# Editing a nanobody against a nuclear transport factor 2 family protein

The target was a nuclear transport factor 2 family protein from Luteococcus.

Target sequence: MTGLEQEGAGEQQELVELNRRIGEAESAADRDFFEALLCEQFVMQRPTGRLDDRAALLDGLATGAVRRTEQVKVQTFGERRAVVTCLVTKWQETEGGATGPGADAACFHNLRVFIRDGHAAPWRLLAWLNEPHPTR

Starting nanobody, numbered sequentially along the chain: QVKLQESGGGLVQPGESLTLSCAVSVRMSNVIYSGWYRQAPGKQREMVASISINGITNYLDSVKGRFTVSRDNTKNTVKLQMNSLKPEDTAIYYCNALVERASDEDPYWGQGTQVTVSS

Folding the sequences together gives this model.
């Protein structure tokens, strides 16, 4: 295993973990996480087609939902750009402490565009498309 | 506050039809998904039919071809046309909707309407 092969696998795993953390940060309403992550020119297309900017995402953060991120797929374009897709299942915690999604969970297909200034720089989120995925 | 109100339930004979209606208190352009679930006594709630904002529908296998879900954006309603009803369709039917508000999406549920198909 060469050092270059380990670095490539490490970068892919870094983006996988970052995208799982996004769901956790949403559920925690972690404003500091998103303030560090989002580009100033960030744009998000909501499932209705509404375009939200950085401020709208930050102002809309709320606790109460649980999220599970799955099927994270990463494609890099050089060292400074990446596209990530994933499936996020969102549901409300039950009062009995039971976990896991019920039949009424909401599911979304996500596409996220990340950029960074160079290999050693942190990834920043430039764009986020959120599409409804029918619950079966 | 988002409110969903079902109507149209009742007692029918096998082979008859019913139309359930769900009045939605918000503009349908904010409703990402809507549809119908049912729960029979002693059983878990199950999805019967759903319709997305883009008109894509999904159905429980046992109701395909008999039930049709639709949305009417001008009347702010979601409907379930139930044809060829069978005793196993007996249940409380719930309307649900996933509604986008501000920067979040939340599910809402109606109180349910009873459908009884006598044997």
């Amino acid at each position: 295993m060469t050092g270059l092969e380990q670095e490539g696998a490490g970068e892919q795993q870094e983006l996988v973990e970052l995208n799982r953390r996004i769901g956790e940060a949403e559920s925690a309403a972690d404003r500091d996480f998103f303030e560090a992550l989002l580009c100033e020119q960030f744009v998000m297309q909501r499932p209705t087609g509404r375009l939200d900017d950085r401020a709208a995402l930050l102002d809309g953060l709320a606790t109460g939902a649980v999220r599970r991120t799955e099927q994270v797929k990463v494609q890099t374009f050089g060292e400074r750009r990446a596209v990530v897709t994933c499936l996020v299942t969102k549901w409300q915690e039950t009062e009995g402490g039971a976990t896991g999604p019920g039949a009424d969970a909401a599911c979304f297909h996500n596409l996220r565009v990340f950029i960074r200034d160079g290999h050693a720089a942190p990834w920043r989120l430039l764009a986020w498309l959120n599409e409804p995925h029918p619950t079966r | 506050q988002v409110k969903l109100q079902e109507s149209g339930g009742g007692l029918v004979q096998p082979g008859e039809s019913l139309t359930l209606s769900c009045a939605v208190s918000v503009r349908m352009s904010n409703v990402i998904y809507s549809g119908w679930y049912r729960q029979a006594p002693g059983k878990q709630r199950e999805m019967v039919a759903s319709i997305s904002i883009n008109g894509i529908t999904n159905y429980l296998d046992s109701v395909k071809g008999r039930f049709t879900v639709s949305r009417d954006n001008t009347k702010n309603t979601v409907k379930l046309q139930m044809n060829s009803l069978k005793p196993e369709d007996t249940a409380i039917y719930y309307c649900n909707a996933l509604v986008e508000r501000a920067s979040d999406e939340d599910p809402y549920w109606g109180q349910g309407t009873q459908v009884t198909v006598s044997s």

All structures and binding effects described here were computed, not measured in a laboratory.

## Contacts with the target's loops

Step 1, Y33F in CDR1, weakened the modelled interaction. The binder's Tyr33 had rested against His133 and Pro134 in the target's C-terminal tail. Phenylalanine keeps the ring but lacks the hydroxyl, and the variant could not be placed reliably, hinting that a polar tip helped here.

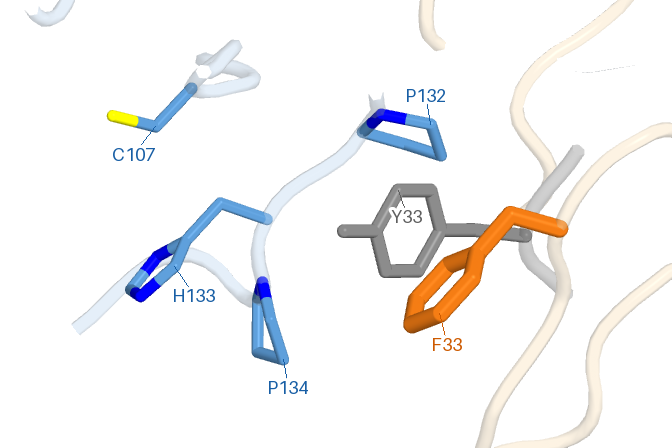
Y33F near target Pro132, His133 and Pro134, with the old side chain gray, the new one orange and the target's residues blue. These views use one predicted model apiece and draw its polar contacts as dashes; a bond that most other predictions lack is treated as absent in the text.

Step 2, E100M in CDR3, was predicted to be damaging. The binder's Glu100 had formed a salt bridge with target Arg50 and hydrogen-bonded to the side chain and backbone of target Thr48. Methionine offers similar reach without the carboxylate those bonds used, and its binding mode was uncertain.

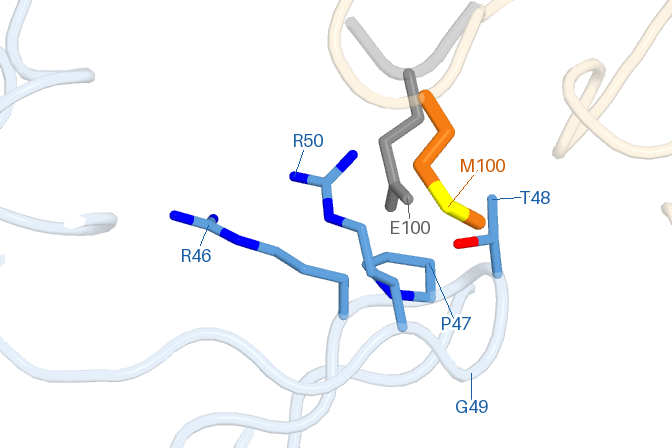
E100M overlaid on the earlier pose, beside target Arg46, Thr48 and Arg50.

With I53T in CDR2, step 3, the modelled interaction got weaker. The binder's Ile53 had leaned on target Thr48. No dependable pose emerged with the smaller, more polar threonine, which may have supplied too little hydrophobic surface.

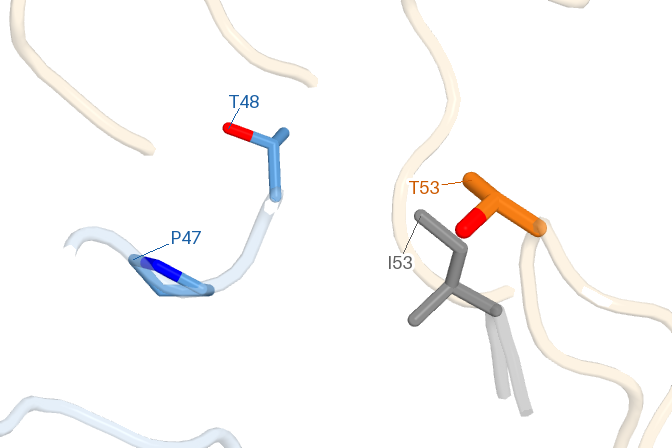
I53T beside target Pro47 and Thr48.

Step 4 tried E100D, which was predicted to be damaging. Aspartate keeps the charge but is one methylene shorter, perhaps too short to engage target Thr48 and Arg50 as glutamate had. The variant's position on the target was unresolved.

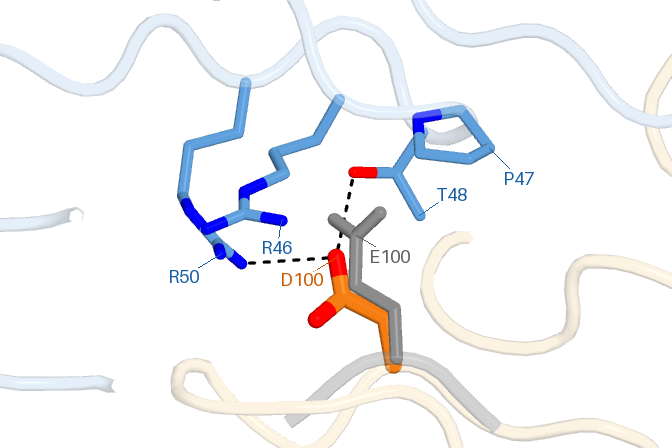
E100D beside target Arg46, Thr48 and Arg50.

In step 5, Y33R strengthened the modelled interaction and became the running best. The ring's contacts with target His133 and Pro134 gave way to a hydrogen bond from Arg33 to the backbone of target Arg136. A long, flexible hydrogen-bond donor plausibly suits such exposed backbone. Elsewhere, binder Asp106 gained a hydrogen bond to target Gln92 and binder Pro107 met target Asp104, while binder Tyr37 stopped resting on target Ala103.

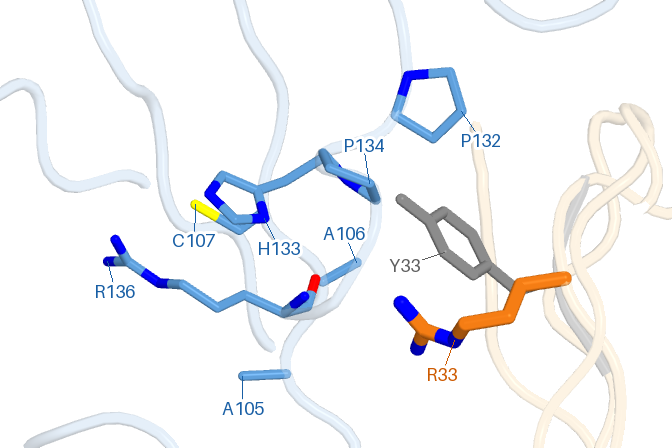
Y33R among target Ala105, His133, Pro134 and Arg136.

Step 6 applied E100D to the design carrying Arg33, and the modelled interaction got much weaker. Glu100 had still been holding target Thr48 and Arg50, and shortening it again left no trustworthy pose.

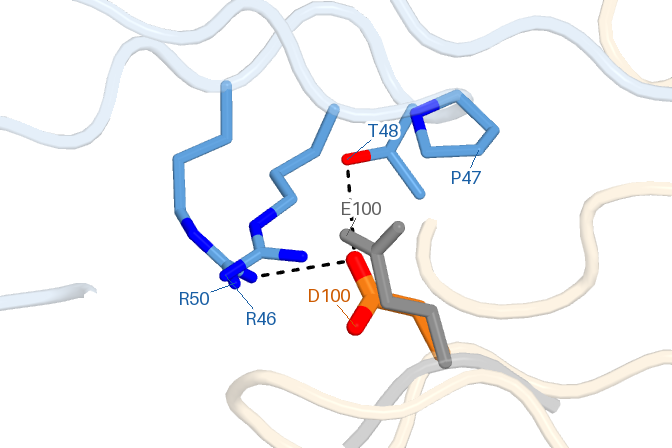
E100D in the Arg33 design, near target Thr48 and Arg50.

## CDR2 and CDR1 around the target's tail and Thr48

S52F in CDR2, step 7, was predicted to be highly advantageous and joined Y33R in the running best. The binder's Ser52 had made no consistent contact, whereas Phe52 lay against target Pro132, His133 and Pro134. Proline rings pair well with aromatic faces, so the phenylalanine probably covered an unused patch. Binder Arg33 also gained a hydrogen bond to the backbone of target Asp104, and binder Tyr37 settled back against target Ala103.

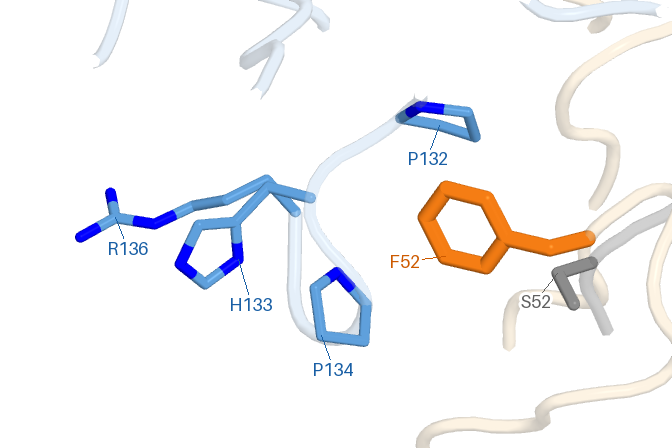
S52F beside target Pro132, His133 and Pro134.

Step 8, N58T in CDR2, left the modelled interaction essentially unchanged and was not kept. The binder's Asn58 had hydrogen-bonded to the backbone of target Pro134 and touched target Thr135, while threonine only grazed Pro134. That bond seemed dispensable, although a new contact between binder Tyr37 and target Asp104 may have compensated.

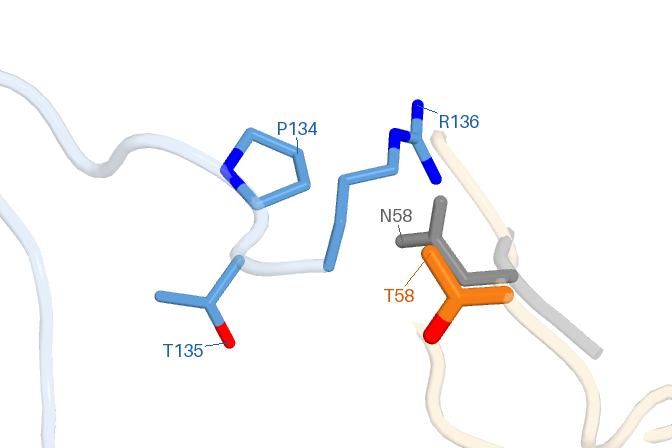
N58T near target Pro134, Thr135 and Arg136.

The modelled interaction became far weaker with I53W in step 9. Tryptophan touched target Thr48 just as isoleucine had, and the only loss was binder Arg33 resting against target Arg136, so the contacts did not explain the size of the drop. Together with the threonine result, this suggested a preference for a medium-sized hydrophobic side chain.

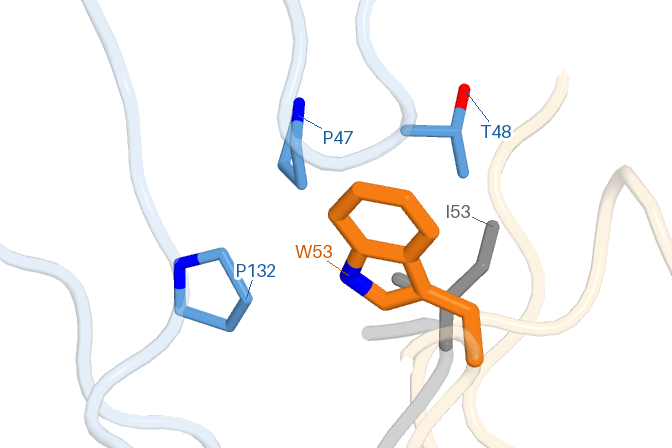
I53W near target Pro47, Thr48 and Pro132.

Step 10, R33I, was predicted to be severely damaging. By now the binder's Arg33 was hydrogen-bonding to the backbones of target Asp104, Ala105 and Arg136. Isoleucine's side chain cannot make such bonds, and the variant had no reliable placement. As with phenylalanine, a purely nonpolar group appeared ill-suited here.

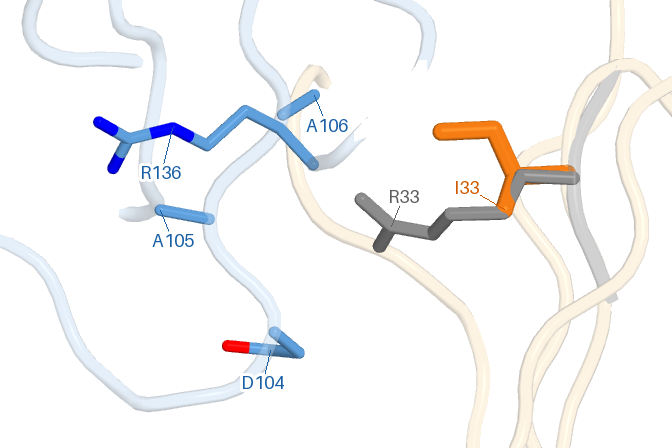
R33I overlaid on the earlier pose, near target Asp104, Ala105 and Arg136.

## CDR3 and the neighbouring loops

In step 11, E100D on the design carrying Arg33 and Phe52 weakened the modelled interaction. This time the pose could be read. Aspartate kept the salt bridge to target Arg50 and the hydrogen bond to the Thr48 side chain, but lost the Thr48 backbone and its contact with target Arg46. Binder Ser103 also lost its bond to the backbone of target Ala56. Charge alone was apparently insufficient without glutamate's reach.

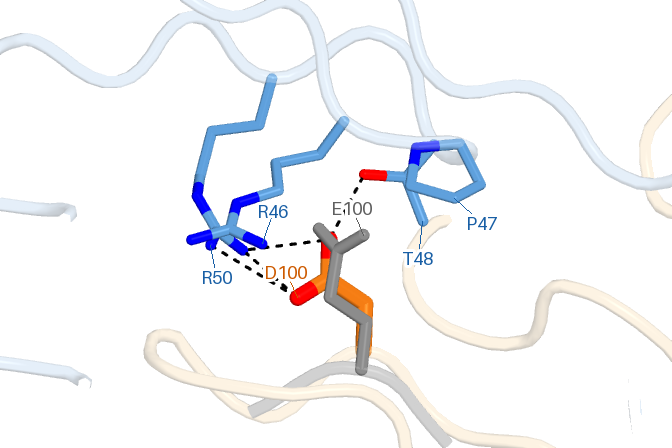
E100D in the Arg33 and Phe52 design, beside target Arg46, Thr48 and Arg50.

F52Y, step 12, was predicted to be tolerated, with no real gain, so Phe52 stayed. Tyrosine kept the contacts with target Pro132 and Pro134, gave up His133 and hydrogen-bonded to the backbone of target Arg136. That arginine gained contacts with binder Met47, Ser50 and Asn58 but lost those with binder Arg33. The shared aromatic ring seemed to matter more than the hydroxyl.

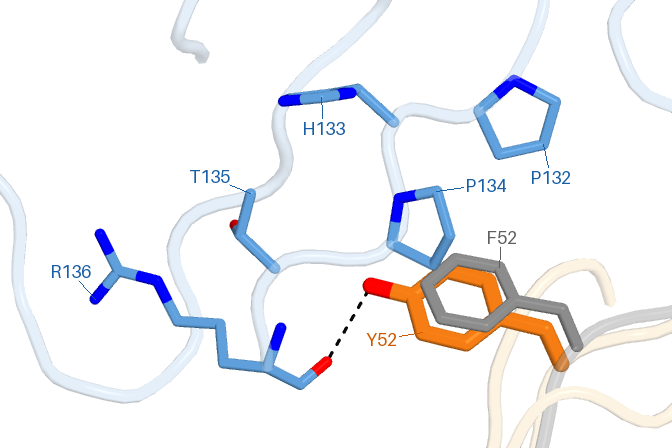
F52Y beside target Pro132, Pro134 and Arg136.

Step 13, E105N in CDR3, made the modelled interaction stronger and entered the running best. The binder's Glu105 had formed salt bridges with target Arg46 and Lys90 and touched target Pro47 and Phe108. Asparagine gave these up, kept the backbone hydrogen bond to Lys90 and added one from its side chain. Meanwhile, binder Glu100 and the backbone of binder Arg101 made new contacts with target Arg50, and binder Arg33 let go of target Arg136. The smaller, neutral residue may have let CDR3 seat better, though the contacts did not settle why this outweighed the lost salt bridges.

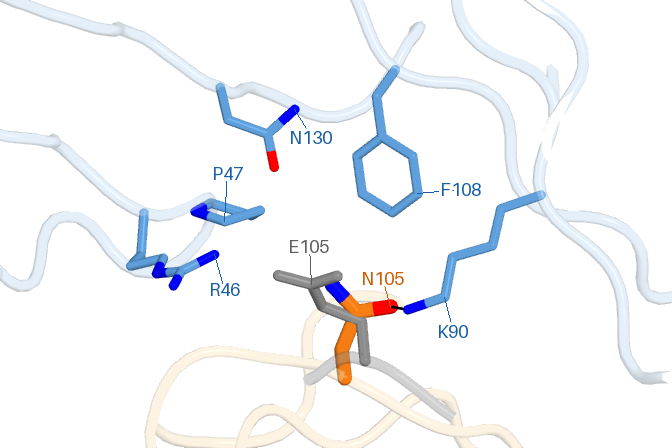
E105N near target Arg46, Pro47, Lys90 and Phe108.

For S103N in step 14, the modelled interaction stayed about the same, and serine was retained. The binder's Ser103 had hydrogen-bonded to the backbones of target Ala56 and Gly60 in a helix, and through its own backbone to target Arg46. Asparagine merely brushed target Gly60 and Ala62, suggesting those bonds contributed little overall.

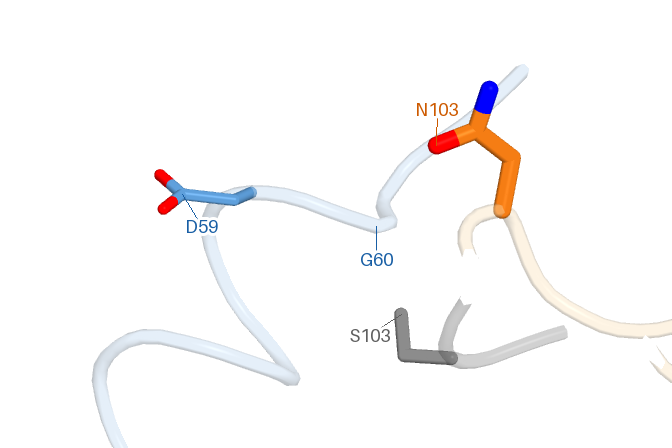
S103N near target Asp59 and Gly60, with the old binder overlaid on the new pose.

Step 15, S29T in CDR1, was predicted to be tolerated without benefit and was not carried forward. Both residues made only glancing contact with target Thr48, so the extra methyl group probably had little to act on.

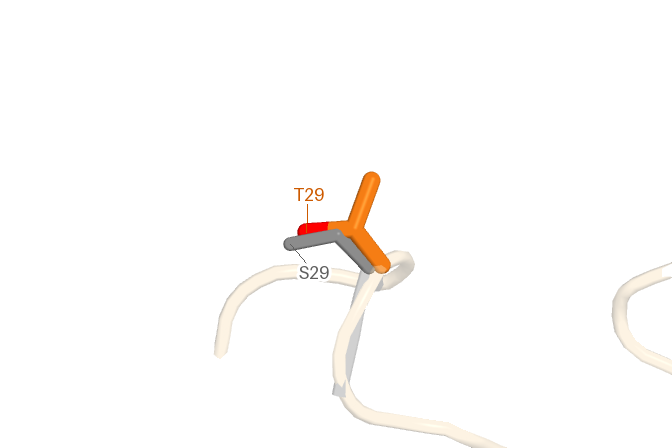
S29T, with no target residue close enough to be drawn.

E100P, step 16, greatly weakened the modelled interaction. Proline removes the carboxylate that had tied the binder to target Thr48 and Arg50, and it restricts the backbone, which may have distorted CDR3. No credible pose was found.

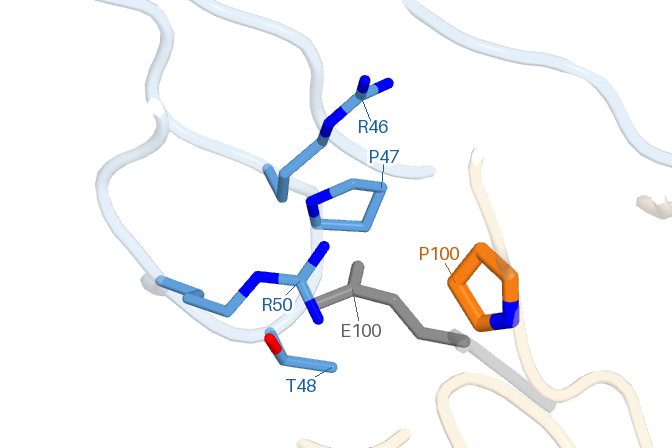
E100P overlaid on the earlier pose, beside target Arg46, Thr48 and Arg50.

## The complex and the target's preferences

The best design overall carried Y33R/S52F/E105N. Its interface was modelled with confidence, and its predicted interaction was much stronger than that of the starting nanobody.

Final sequence: QVKLQESGGGLVQPGESLTLSCAVSVRMSNVIRSGWYRQAPGKQREMVASIFINGITNYLDSVKGRFTVSRDNTKNTVKLQMNSLKPEDTAIYYCNALVERASDNDPYWGQGTQVTVSS

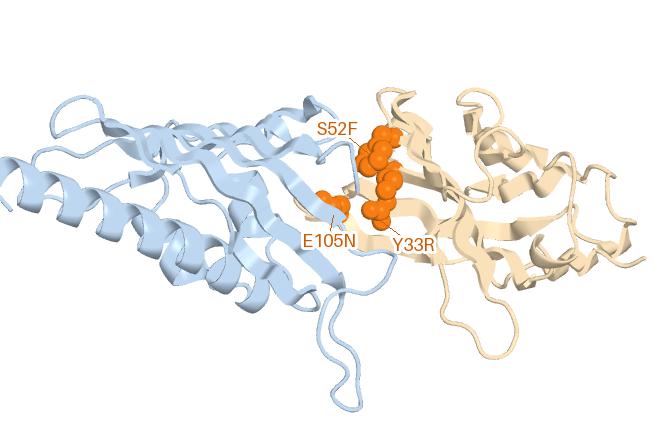
The final complex, with the target pale blue, the binder pale orange and the side chains that differ from the start as orange spheres.

The predictions favored glutamate at binder position 100, with the charge and length to engage both Thr48 and Arg50 of the target. They favored an aromatic ring at 52, phenylalanine or tyrosine, against target Pro132 and Pro134, and arginine at 33 to reach the backbone of target Asp104 and Ala105. Isoleucine was preferred at 53 beside target Thr48, and neutral asparagine over glutamate at 105 beside target Lys90.

Binder Ile32 against target Pro47 and Pro132, and binder Asp104 paired with target Arg67 and Lys90, also contributed contacts but were never varied. Binder positions 29, 58 and 103 each accepted the modest change tried. The predictions argued against shortening or neutralizing Glu100, placing a purely nonpolar side chain at 33, and making position 53 either small and polar or very bulky.